The surface this binder covers is a largely hydrophobic stretch of a FliG C-terminal domain-containing protein from Rhodospirillales, named for the flagellar motor switch protein. Strands lie beside a helix rich in leucine, isoleucine and lysine, and nearby loops and helical segments offer exposed backbone. The binder is a helical miniprotein of 81 residues.

Target sequence: MKISVKKAAPDVFSLSFDDTEIAVDKKEIKSLLLKIIRVLHPGSDAAQSAEERASEFMRHIKNANDLGVQRLLRVAKHDDILVLLKTAENDEITLNKFYGNMTETSKKIIAEDLEFQFGDDIPGAMIKEAIERLAKIAKDLEDEGTLFYENVITRHVTHGAKED

Starting binder: SNEERAQKLFEKYMKKFAKEEGVDLEVLMKVASIPDAHAIIMFILLVLMMADGEVTEEEAEIILELIQKKLDEQAERKRQQ

Backbone model:
């Protein structure tokens, strides 16, 4: 197989594989490598990127009960909450879930800290560590019954559970 | 040698990529060392290094030639089984 690459435009690369040519940007090539890693090293959190881990957490936590989120916010490290909120900056549903469960004082402190602390992108390794610590707290709260995900438990209980 | 320089560039970039994306460096290095996947993964890493300005055009040409040589050797080995 003959391979080549050339810069087709700013941030666009033309990749050739024999007679097949594709145009890709950096995001697409990064995504391809991440998918290859997952295929060749399956079934491990170690192969998961920070973006994948954060997306998974956000998808679940936006469905959590409000009291569970309030408890999570009380137990979690402040810096981990800041990392989560910065990472979720384009996910309005996740942002509203967390801010809606904070006091006005806490929201003000967090808004100020986000402006001062994050001028640059956060390394993915740091994001993944923060998200994993938050997920561990959420799991512990779930195991004790404080936090639950309403789209699953509520349907089961409402559909004829013997709760009295 | 060109091979030694290329290896150092790849190792440096793999560390950067693992840190930035949150993938375990040991996993990335293990996957990149799989014999049948090695050359293609090095090609993808080369494109990423070019996108990040981590290699010059001259370095990229040298590295691409080394990757092509590995692909040719792999193809010849498979034909002989």
């Amino acid at each position: 197989m003959k391979i080549s690459v050339k810069k087709a435009a700013p941030d666009v690369f033309s990749l050739s594989f024999d007679d097949t040519e594709i145009a890709v940007d950096k995001k697409e090539i990064k995504s391809l490598l991440l998918k290859i890693i997952r295929v060749l090293h399956p079934g491990s959190d170690a192969a998961q990127s920070a973006e994948e881990r954060a997306s998974e957490f956000m998808r679940h936590i936006k469905n959590a009960n409000d009291l569970g989120v309030q408890r999570l916010l009380r137990v979690a490290k402040h810096d981990d909450i800041l990392v989560l909120l910065k990472t979720a900056e384009n996910d309005e549903i996740t942002l509203n879930k967390f801010y809606g469960n904070m006091t006005e004082t806490s929201k003000k402190i967090i808004a100020e800290d986000l402006e001062f602390q994050f001028g640059d992108d956060i390394p993915g390794a740091m994001i993944k560590e923060a998200i994993e610590r938050l997920a561990k707290i959420a799991k512990d709260l779930e195991d004790e019954g404080t936090l639950f995900y309403e789209n699953v438990i509520t349907r089961h209980v409402t559909h004829g559970a013997k709760e009295d | 040698s060109n091979e030694e320089r290329a290896q150092k560039l790849f190792e440096k970039y793999m560390k950067k990529f693992a840190k930035e994306e949150g993938v375990d460096l040991e996993v990335l290095m293990k996957v990149a060392s799989i014999p049948d996947a090695h050359a293609i993964i090095m090609f993808i890493l080369l494109v990423l290094m070019m996108a990040d300005g981590e290699v010059t055009e001259e370095e990229a040409e040298i590295i691409l030639e080394l990757i092509q040589k590995k692909l040719d050797e792999q193809a010849e080995r498979k034909r002989q089984q």

All structures here are modeled, so every effect on binding is a prediction, not a measurement. Each candidate makes substitutions in the binder and is compared with the parent, the best design up to that point.

## Candidate 1: A18S

A18, in the binder's first helix, has no stable contact with the target. What happens when A18S adds a hydroxyl?

Result: The predicted effect is neutral. S18 only grazes target A125, and binder L45 slips off target L33. The hydroxyl seems to find no useful partner.

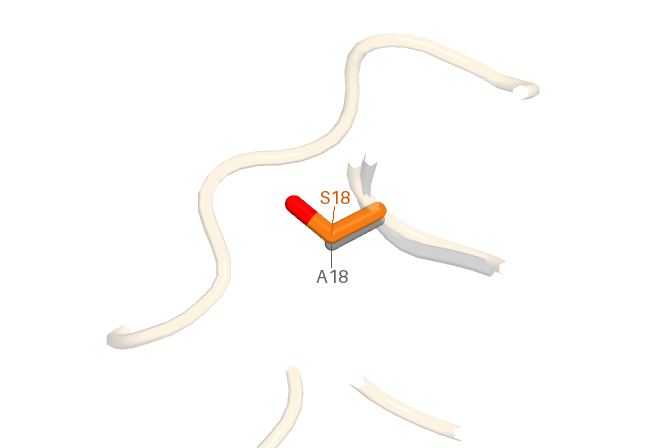
A18S, with no target residue near enough to draw; close-ups show old side chains in gray, new ones in orange and target residues in blue. Here and below, any dashes link polar atoms that lie close in one sampled model; the text goes by what most predictions agree on, which may be fewer bonds.

## Candidate 2: F43L and V47T

In the third helix, F43 lies against target I3, S4, V5, L15 and F17, while V47 meets target V5, F13, L15 and I29. How does this patch respond to F43L with V47T?

Result: Together they have a negligible predicted effect. L43 gives up target S4 and T47 gives up target L15, while binder I44, M50 and L64 gain contacts. Repacking may offset the losses.

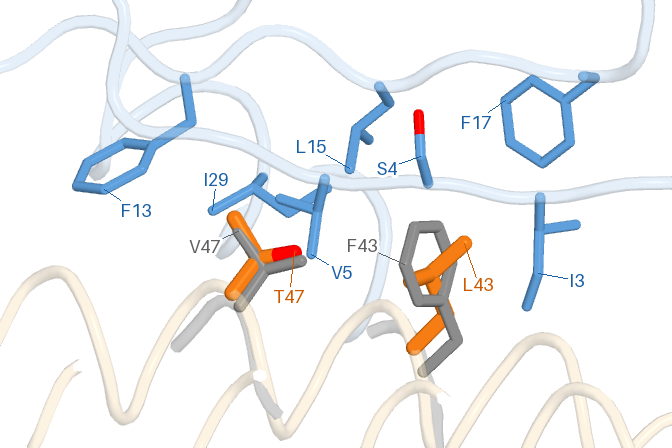
F43L and V47T with target I3, S4, V5, F13, L15, F17 and I29.

## Candidate 3: E20D and L45V

E20, in the first helix, forms a backbone hydrogen bond with target G124, and L45, in the third, rests on target L33. What follows when E20D and L45V shorten both?

Result: The predicted effect is again neutral. D20 keeps the bond, which does not use the side chain, and V45 just brushes target L33. Neither side chain appears to need its full length.

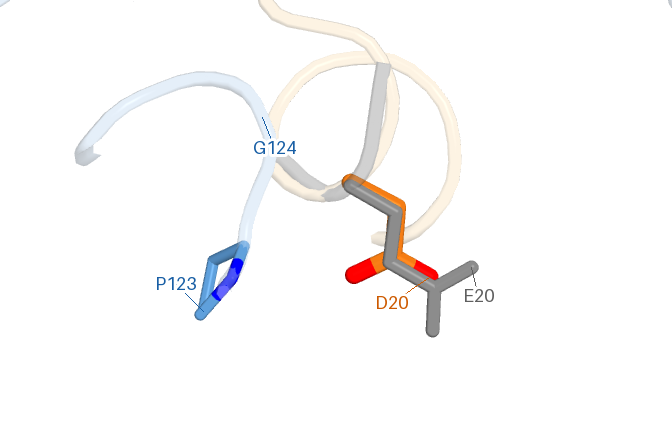
E20D beside target P123 and G124.

## Candidate 4: V31T

V31, in the second helix, sits against target I37 and L40. What comes of exchanging a methyl for a hydroxyl with V31T?

Result: The predicted effect is positive, and this candidate becomes the parent. T31 trades those hydrophobic contacts for a hydrogen bond to target H41, while binder I41 gains target L33 and binder L45 loses it. Threonine probably suits this spot because it keeps valine's shape while pairing with the histidine at the end of the hydrophobic helix.

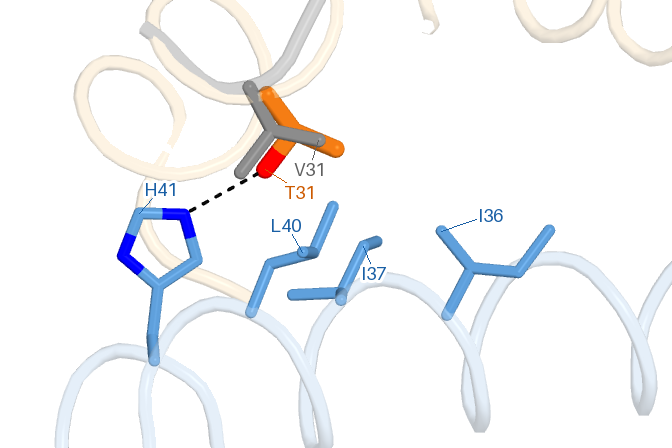
V31T with target I36, I37, L40 and H41.

## Candidate 5: V47T

In the new parent, V47 touches target F13, L15 and I29. What does V47T, the same chemical exchange, do here by itself?

Result: This time the predicted effect is neutral. T47 keeps the same neighbors and makes no hydrogen bond to the target. Its similar shape likely preserves the fit, but these nonpolar side chains offer the hydroxyl nothing.

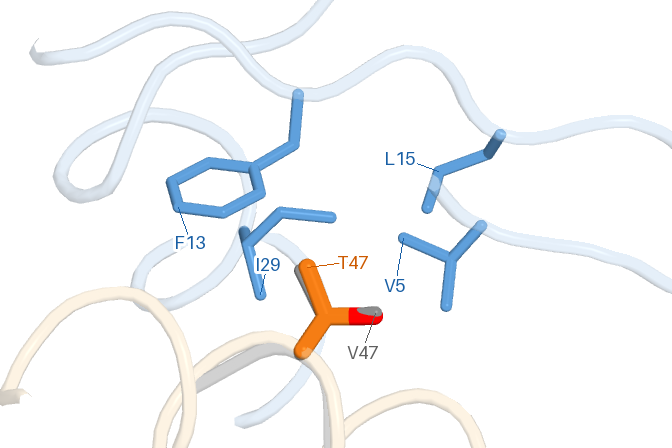
V47T with target V5, F13, L15 and I29.

## Candidate 6: G22V and F43L

G22, in the loop after the first helix, accepts a backbone hydrogen bond from target K128. F43 still covers the target strands from I3 to F17. How does G22V fare alongside F43L?

Result: The pair has a negative predicted effect. V22 touches target A125 in place of K128, and L43 retains only target F17. Binder K19 loses its backbone bonds to target G124 and A125, as does binder E21 to target A50. A branched residue may strain a turn that glycine adopts easily, though neither substitution is isolated.

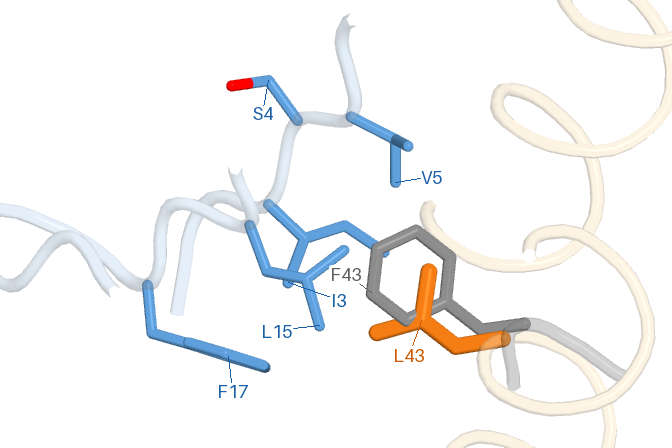
F43L with target I3, S4, V5, L15 and F17.

## Candidate 7: V27R

V27, in the second helix, nestles among target H41, A46 and A47. What does the long, charged side chain of V27R do there?

Result: Its predicted effect is negative. R27 makes no lasting target contact, binder D24 loses its backbone bond to target A46, and binder V23 shifts from target I37 to L34 and A47. Arginine is probably too large and polar for this niche.

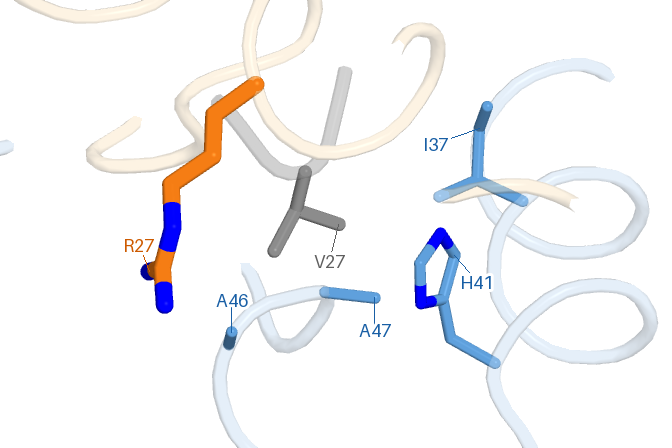
V27R with target I37, H41, A46 and A47.

## Candidate 8: F43Y and A51G

F43 spans the target strands, and A51, farther along the third helix, contacts target F13 and K26. What if F43Y adds a hydroxyl while A51G removes a methyl?

Result: The combined predicted effect is negative. Y43 keeps the ring's contacts and adds a hydrogen bond to the backbone of target S4, while G51 only skims target F13. Glycine may cost packing and helix stability, or the hydroxyl may fit poorly. Either way, a new hydrogen bond does not guarantee a gain.

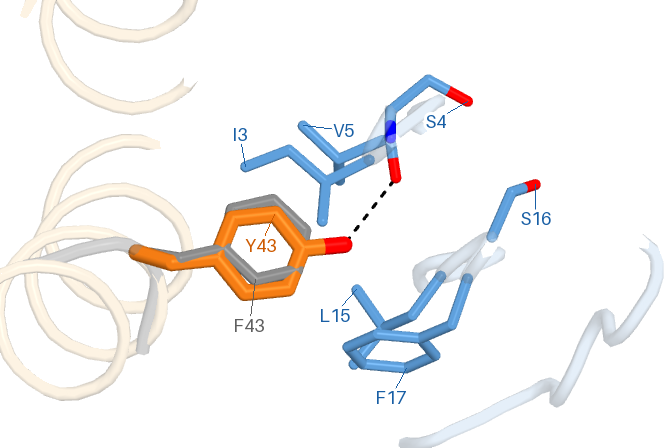
F43Y with target I3, S4, V5, L15, S16 and F17.

## Candidate 9: I41V and F43L

I41, in the third helix, leans on target L33 and I36, and F43 lies across target I3, S4, V5, L15 and F17. What happens when I41V and F43L shrink both?

Result: Here the predicted effect is positive, and both substitutions pass into the new parent. V41 only grazes its former partners, L43 keeps just target F17, and binder V47 loses target L15. These thinner contacts do not explain the gain. F43L has also appeared in neutral and negative pairs, and I41V is not tested alone, so neither can take the credit.

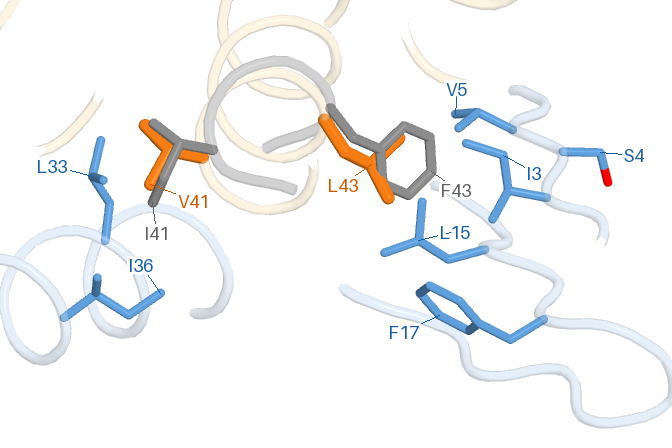
I41V and F43L with target I3, S4, V5, L15, F17, L33 and I36.

## Candidate 10: E20H and D24Y

E20 bonds through its backbone to target G124. D24, in the following loop, does likewise with target A46 and also rests against it. What do the rings of E20H and D24Y bring?

Result: The predicted effect is strongly negative. H20 has no stable target contact, and Y24 merely brushes target L33. Binder K19 and G22 also lose their bonds to target G124, A125 and K128. The whole segment seems displaced, and either substitution could be responsible.

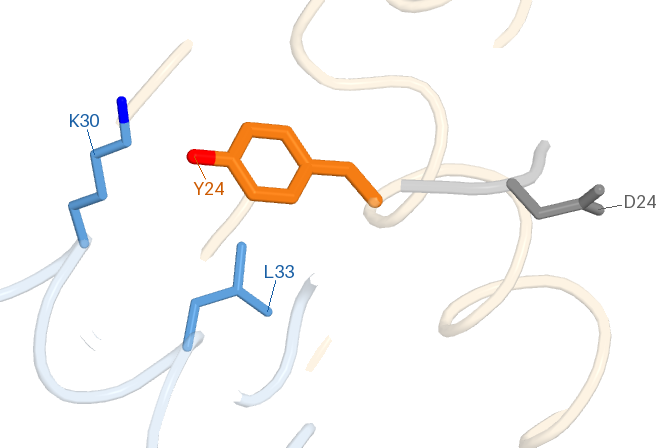
D24Y with target K30 and L33, the old binder laid onto the new pose.

## Candidate 11: V23I and T31A

Loop residue V23 contacts target I37 and S49, and T31 holds its hydrogen bond to target H41. How does the binder take V23I with T31A?

Result: For this pair the predicted effect is negative. I23 leaves target I37 and meets L34, A47 and S49. A31 cannot form the hydrogen bond and makes only glancing contact with target I37, L40 and H41. Losing that bond is a plausible cost, but the larger residue at 23 may contribute.

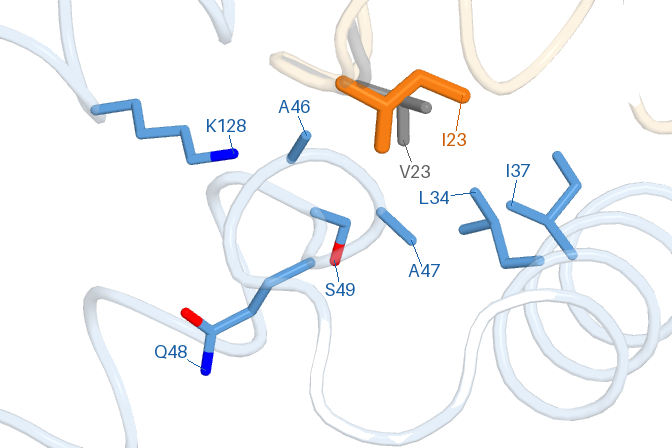
V23I with target L34, I37, A46, A47, Q48, S49 and K128.

## Candidate 12: V23W

V23 again starts against target I37 and S49. What does V23W do with the largest side chain available?

Result: The substitution has a negative predicted effect. W23 spreads over target K30, L33, L34, I37 and A47, but binder F17 loses target L34 and binder K19 loses its bonds to target G124 and A125. New bonds form from binder E20 to target A125 and binder E21 to target K128. The ring probably forces its neighbors into a less favorable arrangement.

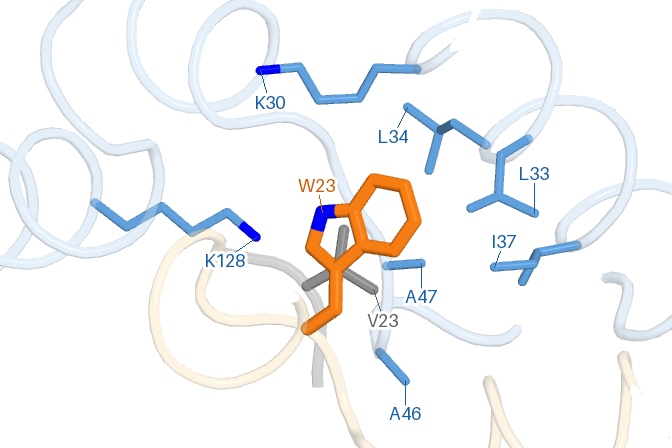
V23W with target K30, L33, L34, I37, A46, A47 and K128.

## Candidate 13: L71G

L71, in the fourth helix, touches target I3. What happens when L71G removes the side chain?

Result: The predicted effect is negligible. G71 makes no stable target contact and binder I67 also lets go of target I3, but binder L43 picks it up. The original contact may be peripheral or easily replaced.

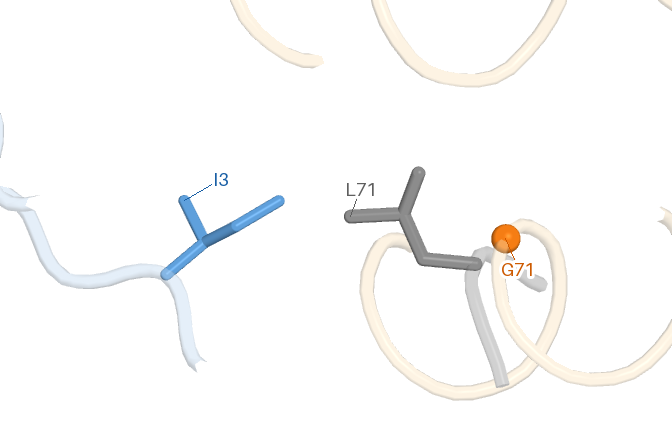
L71G beside target I3.

## Candidate 14: L48H

L48, in the third helix, lies against target I29 and K30. How does the polar ring of L48H fare?

Result: The predicted effect comes out negative. H48 keeps both neighbors and adds a hydrogen bond to the backbone of target K30. That bond may not repay the cost of taking histidine out of water.

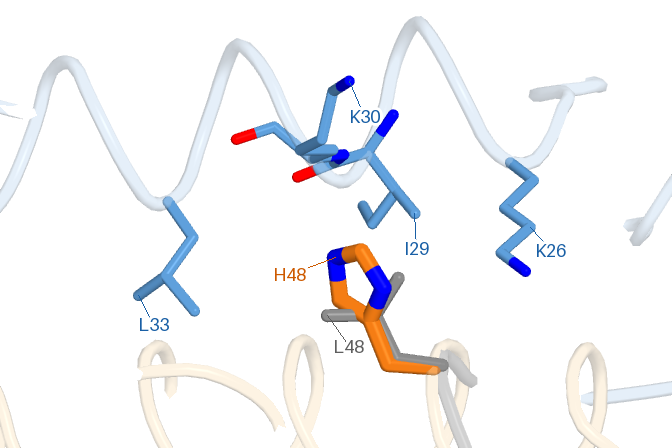
L48H with target K26, I29, K30 and L33.

## Candidate 15: L48Y

The parent still has L48 against target I29 and K30. What about the larger ring of L48Y?

Result: With tyrosine, the predicted effect is neutral. Y48 leaves target I29 and lies along K26 and K30. Its more hydrophobic ring may suit the lysines' carbon chains, which could explain why it is tolerated where histidine is not.

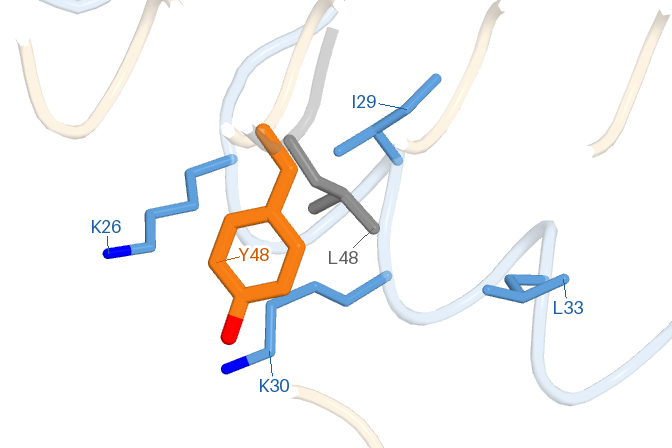
L48Y with target K26, I29, K30 and L33.

## Candidate 16: I34L

I34, in the loop after the second helix, contacts target L40. What changes when I34L moves the side chain's branch point?

Result: Little changes, and the predicted effect is neutral. L34 of the binder still meets target L40, suggesting that either hydrophobic shape serves.

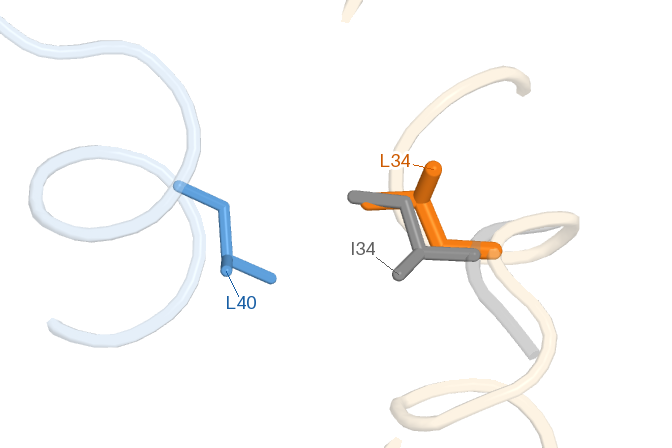
I34L beside target L40.

## Candidate 17: E20P and L45F

E20 makes its backbone bond to target G124, while L45 now only brushes target L33. What results from E20P with L45F?

Result: The pair's predicted effect is strongly negative. F45 settles against target L33, but P20 has no stable target contact. Binder K19 loses its bond to target G124, and binder F17 and V23 lose target L34 and S49, respectively. Proline lacks an amide hydrogen and may distort the helix end, although crowding by F45 cannot be excluded.

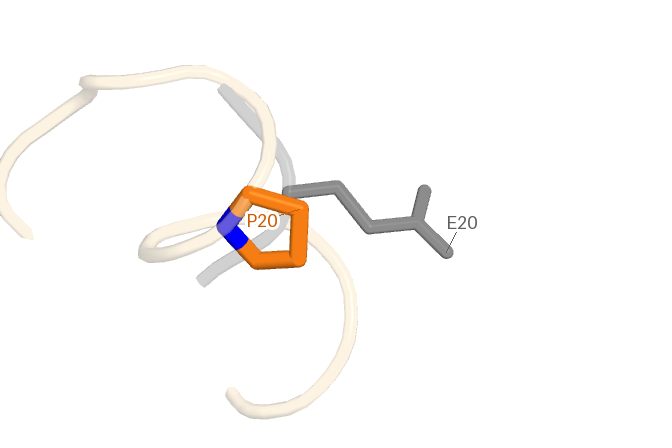
E20P, with the old binder laid onto the new pose and no target residue near enough to draw.

## What the target asks of a binder

The best design is candidate 9, carrying V31T, I41V and F43L. Relative to the start its predicted effect is strongly positive, and its interface is modeled with confidence.

Final binder: SNEERAQKLFEKYMKKFAKEEGVDLEVLMKTASIPDAHAIVMLILLVLMMADGEVTEEEAEIILELIQKKLDEQAERKRQQ

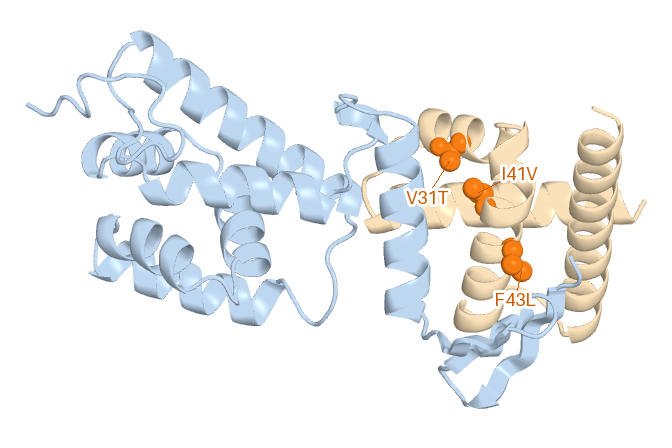
The final complex, with the target in pale blue, the binder in pale orange and side chains that differ from the start as orange spheres.

The predictions favor a hydrophobic center. Binder F17, L28, I44 and L48 cover the target helix from I29 to I37, while binder V47, M50 and A51 meet target F13 and its neighbors. V41 with L43 is the preferred pairing, though the contacts do not say why. Compact valines suit binder positions 23 and 27, and 48 takes leucine or tyrosine. Positions 18, 34, 47 and 71 tolerate the substitutions tried.

Around that center, the models favor well-placed polar contacts, notably binder T31 with target H41. They also retain salt bridges from binder E21 and D52 to target K30 and K26, and bonds from binder Q68 to the backbone of target M1 and I3, although no candidate substitutes these residues.

Binder residues 19 to 24 appear especially sensitive, since their backbone bonds to target A46, A50, G124, A125 and K128. The predictions favor keeping G22, D24 and an acidic residue at 20. They weigh against bulk at 23, arginine at 27, histidine at 48 and, on the evidence of paired substitutions, glycine at 51 or rings and proline that may disturb this stretch of backbone.